Designing a nanobody against a Poribacteria microcompartment protein

A glutamate in the loop that ends the target chain sits among several nanobody side chains, next to a helix and an exposed strand that complete the site. The target is a bacterial microcompartment domain-containing protein from Poribacteria bacterium. All structures here are predicted, and the binding outcomes are computed from them rather than measured.

Target sequence: MPIRVEIINAPTEGTIRRLCRRMRFSDQREREEILSRRWGAVALIQGQVAEIFAAADRAEKAADVVIHEIVGACPQHVVVMAIFGDTAAVQAAVQAALEEGR

Starting nanobody: QVQLVESGGGVVQPGRSLRLSCAASGSNTRILREGWYRQAPGKQRELVASIDVATGATNYADSVKGRFTISRDNSKNTMYLQMNSLKPEDTAVYYCYAIVEIIRSEYYYSIPKYWGQGTQVTVSS

This is the structural model for those sequences.
Amino acid sequence: MPIRVEIINAPTEGTIRRLCRRMRFSDQREREEILSRRWGAVALIQGQVAEIFAAADRAEKAADVVIHEIVGACPQHVVVMAIFGDTAAVQAAVQAALEEGR
Amino acid sequence: QVQLVESGGGVVQPGRSLRLSCAASGSNTRILREGWYRQAPGKQRELVASIDVATGATNYADSVKGRFTISRDNSKNTMYLQMNSLKPEDTAVYYCYAIVEIIRSEYYYSIPKYWGQGTQVTVSS
Repeated sequence: MPIRVEIINAPTEGTIRRLCRRMRFSDQREREEILSRRWGAVALIQGQVAEIFAAADRAEKAADVVIHEIVGACPQHVVVMAIFGDTAAVQAAVQAALEEGR
Repeated sequence: QVQLVESGGGVVQPGRSLRLSCAASGSNTRILREGWYRQAPGKQRELVASIDVATGATNYADSVKGRFTISRDNSKNTMYLQMNSLKPEDTAVYYCYAIVEIIRSEYYYSIPKYWGQGTQVTVSS
């Protein structure tokens, strides 16, 4: 099952704000963390629910990144996660997400 | 697009060796990582070995450490899995995979994963 990946280097403030509007935060502090930091990159990974949650867990274990689900346009068990970090961390996180059993 | 073609599978007796090859072809590709998964009947597929193309750093499943060696010939764009001291539990379909960087612009790129079609390895007396 292919996970789809798009990586944006040096995302614009507008890109970050648009992503934030599609995220659910447990409190305002969590939201402010995303909006206040200058991210080197953001990756979007898309796939089936079970696979993408496992991939996100691998990504978090592999690099210093912050991950949030992107909600709202998810037909039939498709999930999107946004992975925020510096450029090197995001690349490492995505590679871990794509390699099962690491 | 990248296409991966495995070869080298077959039937061998326990204790013998096989070498699998995975030839990569396709335009405009930068392979970041390659490796092998295997899947035995009725089991989930498992990572066997992988190699970081830029650094040569390798990773192995515990079940194959010391017996299997992954390597790459960059001039032929071909990856190998040397499988020594084969055991019946190594019987599976072996799939190569590649994680490839596709740069579309200064700011936008993707890292798709490609799979080969698989090659059967059977270890039995």

Numbering is sequential along each chain, not an antibody scheme. At the start, the binder's CDR3 loop pairs with target strand residues I7 and N9 and covers helix residues V94 and L98. Binder R33, L47, S50 and Y97 surround the glutamate, target E99.

1. Problem: Does the T55S/E101M variant retain less predicted affinity than the starting design? Solution: Yes, it retains less. Binder T55, in CDR2, has no stable contact, and E101, in CDR3, only grazes target Q91. The variant cannot be placed reliably on the target, and these sparse contacts do not reveal which mutation is responsible.

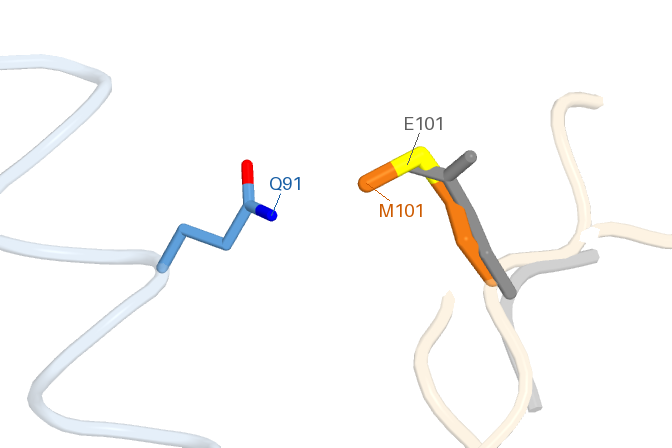
Binder mutation E101M beside target Q91, with the old side chain gray, the new one orange and the target residue blue. Only one of the repeated predictions is pictured each time, with dashes for its possible hydrogen bonds; some don't hold up in repeat predictions, and the text doesn't count them.

2. Problem: Where does R33Y/Y107F stand relative to the running best in predicted binding? Solution: Behind it, with no dependable binding geometry. Binder R33, in CDR1, forms a salt bridge with target E99, while Y107, in CDR3, pairs with the backbone of target N9 and rests on A10. Phenylalanine could keep a backbone bond, whereas tyrosine cannot keep a salt bridge, so the lost charge is a plausible cause, though neither mutation is isolated.

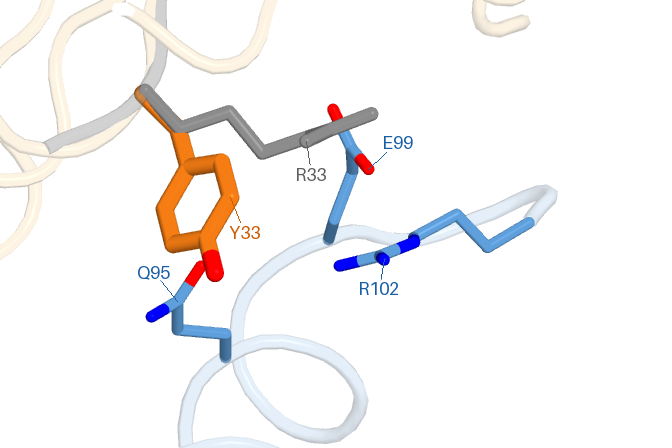
R33Y, laid onto the earlier design's pose, with target Q95, E99 and R102.

3. Problem: With S110L, is the binder expected to become less sticky toward the target? Solution: Yes, less sticky. Binder S110, in CDR3, lightly brushes target V5 and E6, and with leucine no convincing complex emerges. A larger, nonpolar side chain may fit poorly so close to the strand.

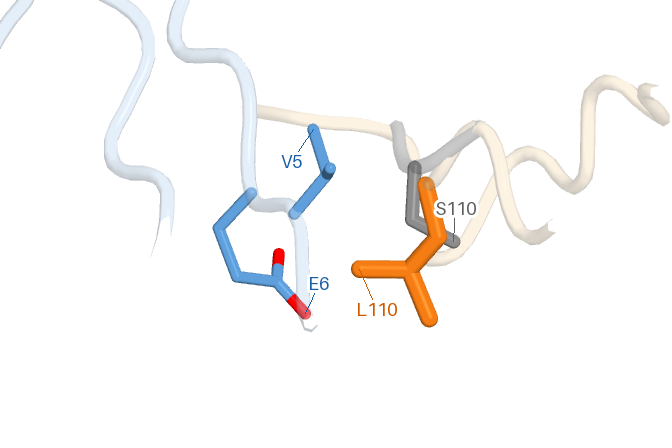
S110L, superposed on the earlier design's pose, with target V5 and E6.

4. Problem: Is E101N predicted to be a tighter or a looser binder than the running best? Solution: Looser. The binder's glutamate just reaches target Q91, and the shorter, neutral asparagine leaves the placement uncertain. Simply removing the negative charge here does not appear to help.

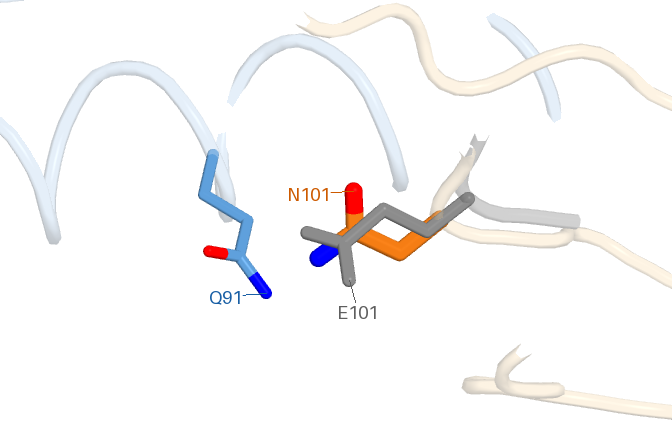
E101N beside target Q91.

5. Problem: Does Y97P retain less computed affinity than the running best? Solution: Yes, it retains less. Binder Y97, at the base of CDR3, lies against target E99 and hydrogen-bonds to it. Proline lacks both the aromatic ring and the hydroxyl and can distort a strand, any of which may explain why the variant finds no settled position.

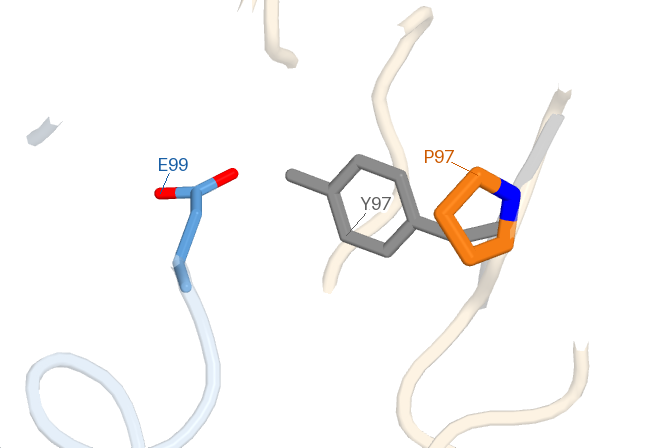
Y97P, laid onto the earlier design's pose, with target E99.

6. Problem: Where does P112L stand against the running best in modelled binding? Solution: Ahead, and it is carried forward. Binder P112, in CDR3, has no lasting contact, whereas leucine just reaches target L98. Binder S110 gains a hydrogen bond to the backbone of target V5, while the framework loses the Y37 packing and R45 salt bridge at target E100 and the L47 packing at E99. Removing the rigid proline may let CDR3 settle better along the strand.

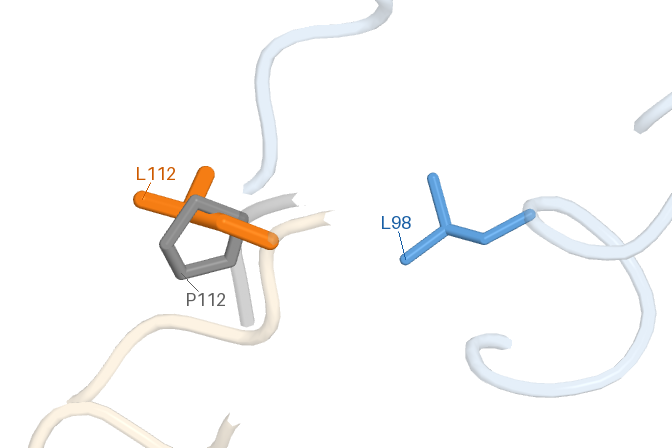
P112L beside target L98.

7. Problem: Does Y108F/S110I make the binder less sticky in the prediction? Solution: Yes, far less sticky, with no reliable placement. In CDR3, Y108 rests on target I8, and S110 now hydrogen-bonds to target E6 and the V5 backbone. Both mutations remove a hydroxyl. The result echoes S110L and suggests that position 110 suits a small polar residue, although Y108F may contribute.

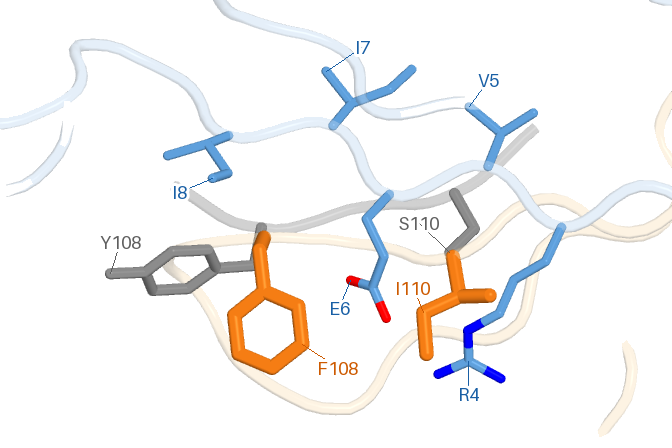
Y108F/S110I along target R4, V5, E6, I7 and I8.

8. Problem: Is R33K expected to bind more tightly or more loosely than the running best? Solution: Neither; predicted affinity is about the same, and the mutation is not kept. The binder's arginine forms a salt bridge with target E99, while lysine makes only glancing contact. A positive charge nearby may be enough, even without a close ion pair.

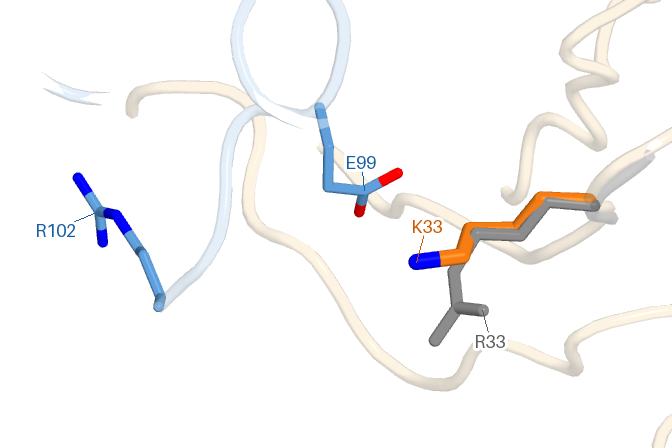
R33K with target E99 and R102.

9. Problem: Does R33L retain less predicted affinity than the running best? Solution: Yes, far less. Leucine cannot replace the binder's salt bridge to target E99, and the complex becomes uncertain. Since lysine is tolerated, position 33 probably needs a positive, or at least polar, side chain near this acidic loop.

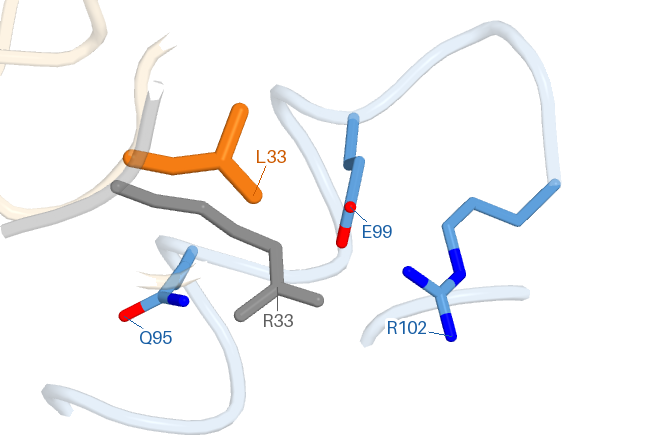
R33L with target Q95, E99 and R102.

10. Problem: Where does R33K/I111M stand relative to the running best in computed binding? Solution: Ahead, and both mutations are carried forward. Binder I111, in CDR3, covers target I7, V94 and L98; methionine keeps these and adds Q95. Binder K33 now makes the salt bridge to target E99, which binder I99 also comes to rest against. Because R33K alone makes little difference, the gain probably depends on methionine, whose flexible chain may follow the helix surface better.

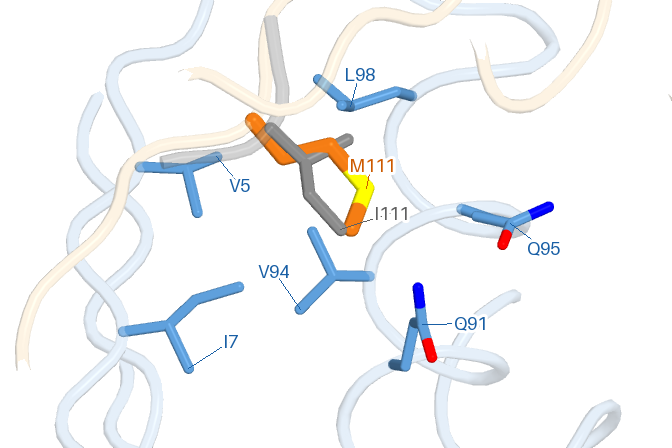
I111M among target V5, I7, Q91, V94, Q95 and L98.

11. Problem: With K113N, is the binder predicted to become less sticky? Solution: No, about equally sticky, so lysine stays. Binder K113, in CDR3, hydrogen-bonds to the backbone of target L98, E99 and G101. Asparagine keeps only the L98 bond, and binder S110 loses its bond to target E6. These extra bonds seem to add little.

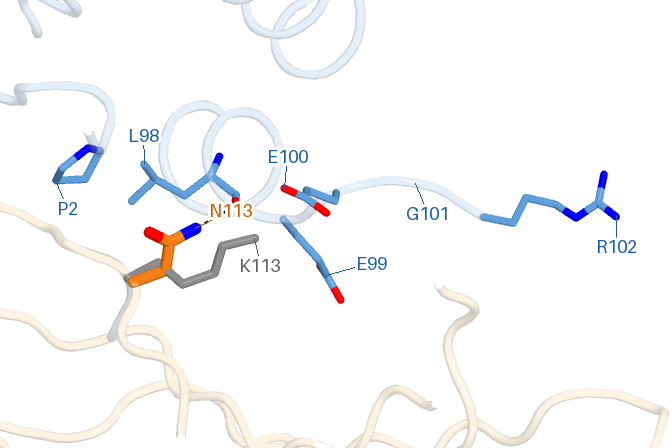
K113N with target P2, L98, E99, E100, G101 and R102.

12. Problem: Is R104K/M111I modelled as a tighter or a looser binder than the running best? Solution: Looser. At binder position 104, in CDR3, lysine preserves the salt bridge with target E6. Isoleucine at 111 still covers target I7, V94 and L98 but trades Q95 for Q91. This fits a preference for methionine, though a cost from R104K cannot be excluded.

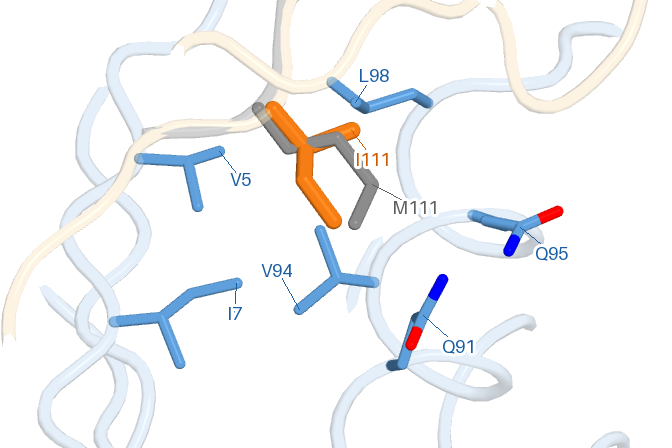
M111I among target V5, I7, Q91, V94, Q95 and L98.

13. Problem: Does Y108W hold less predicted affinity than the running best? Solution: Yes, it holds less. The binder's tyrosine lies on target I8, whereas tryptophan leans on target E6 and hydrogen-bonds to it. Binder R104 loses its salt bridge to E6 and binder I99 its packing with target E99, although binder Y37 regains packing with target E100. The larger ring may displace a more useful charge pair.

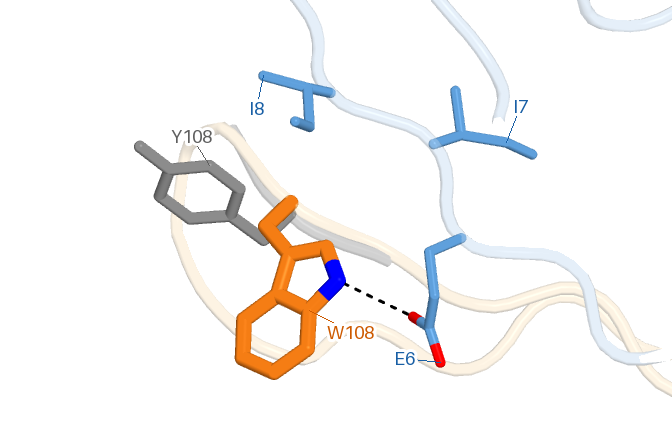
Y108W with target E6, I7 and I8.

14. Problem: Where does E101K stand against the running best in predicted binding? Solution: Far ahead, and it is carried forward. Where the binder's glutamate only skims target Q91, lysine hydrogen-bonds to it. Binder L32, in CDR1, also closes onto Q91, while M111 loses its packing with target I7. Given the earlier methionine and asparagine variants, the benefit may come from combining long reach with a positively charged hydrogen-bond donor.

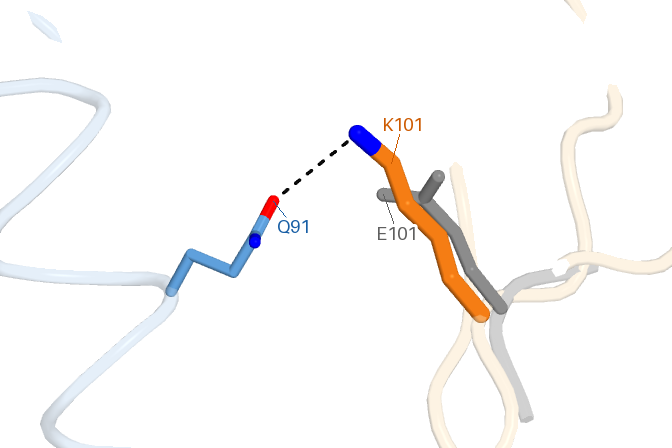
E101K beside target Q91.

15. Problem: Is I99R expected to leave the binder less sticky? Solution: Yes, far less sticky. Binder I99, in CDR3, nestles against target Q95, L98 and E99, and the arginine variant has no trustworthy bound arrangement. Despite the nearby glutamate, this spot probably lacks room for a long, charged side chain.

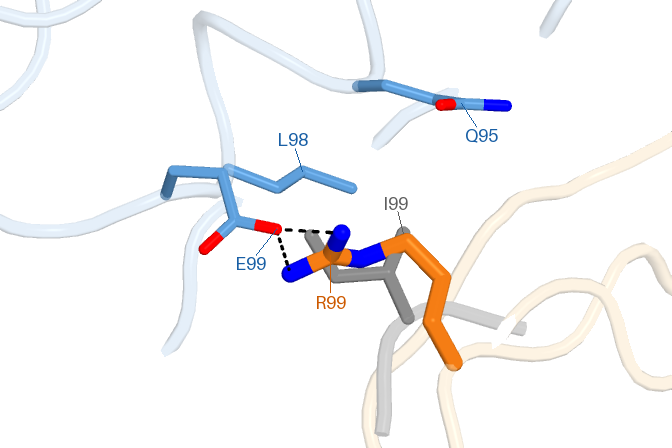
I99R with target Q95, L98 and E99.

16. Problem: Is Y107R/K113H computed to bind more tightly or more loosely than the running best? Solution: More loosely. Binder R107 keeps the backbone pairing with target N9 but replaces ring packing on A10 with a hydrogen bond to its backbone. Binder H113, like lysine, bonds to the backbone of target L98. The lost packing may be the cost, but the two mutations are not tested apart.

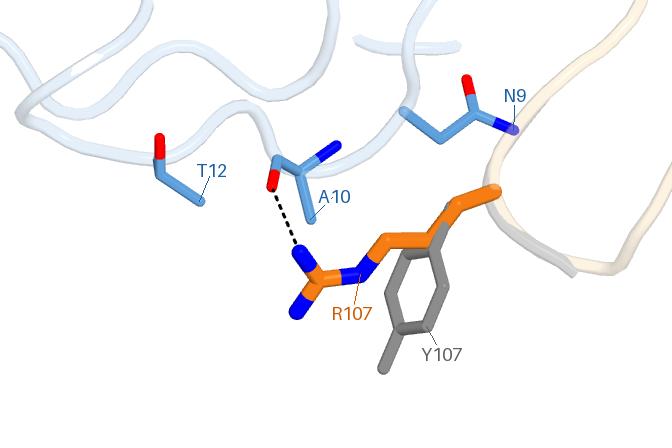
Y107R with target N9, A10 and T12.

17. Problem: Does Y109H retain less modelled affinity than the running best? Solution: Yes, it retains less. Binder Y109, in CDR3, pairs with the backbone of target I7 and also lies against that residue. Histidine keeps the pairing but exchanges the packing for a hydrogen bond to target N9, while binder M111 returns to I7. The larger ring's nonpolar contact appears to be worth more than these replacements.

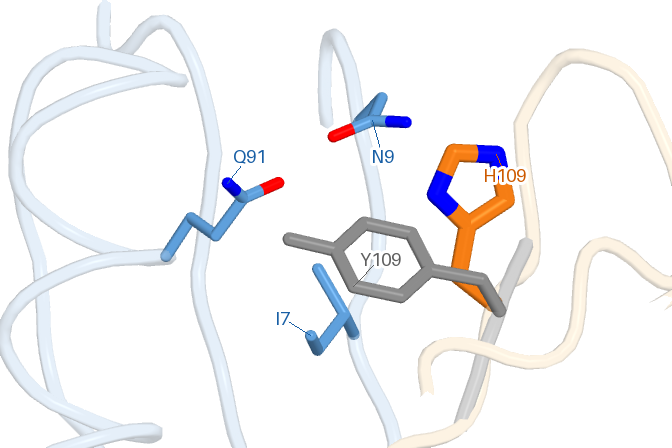
Y109H with target I7, N9 and Q91.

The best design overall is variant 14, which carries R33K/E101K/I111M/P112L. It is predicted to bind far better than the start, with a confidently modelled interface.

Final nanobody: QVQLVESGGGVVQPGRSLRLSCAASGSNTRILKEGWYRQAPGKQRELVASIDVATGATNYADSVKGRFTISRDNSKNTMYLQMNSLKPEDTAVYYCYAIVKIIRSEYYYSMLKYWGQGTQVTVSS

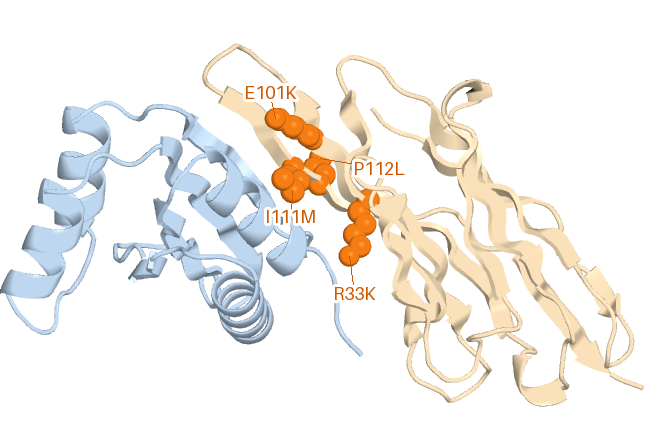
The whole final complex, with the target pale blue, the binder pale orange and the side chains that differ from the start as orange spheres.

The predictions favor a CDR3 that engages the target's strand and helix together. Along the strand, binder Y107 and Y109 pair with the backbone of target N9 and I7, the tyrosines at 107 to 109 cover A10, I8 and I7, and binder R104 bridges to target E6. Against the helix, the favored binder residues are a compact hydrophobic one at 99, a flexible methionine at 111, leucine rather than proline at 112, and a lysine at 101 that reaches target Q91. Near target E99, the predictions favor tyrosine at binder position 97 and a positive residue at 33, although K33 has no steady contact in the final model.

They disfavor leucine at 33, proline at 97, arginine at 99 and bulky nonpolar residues at 110. They also disfavor trading the packing of the strand-facing tyrosines for new hydrogen bonds.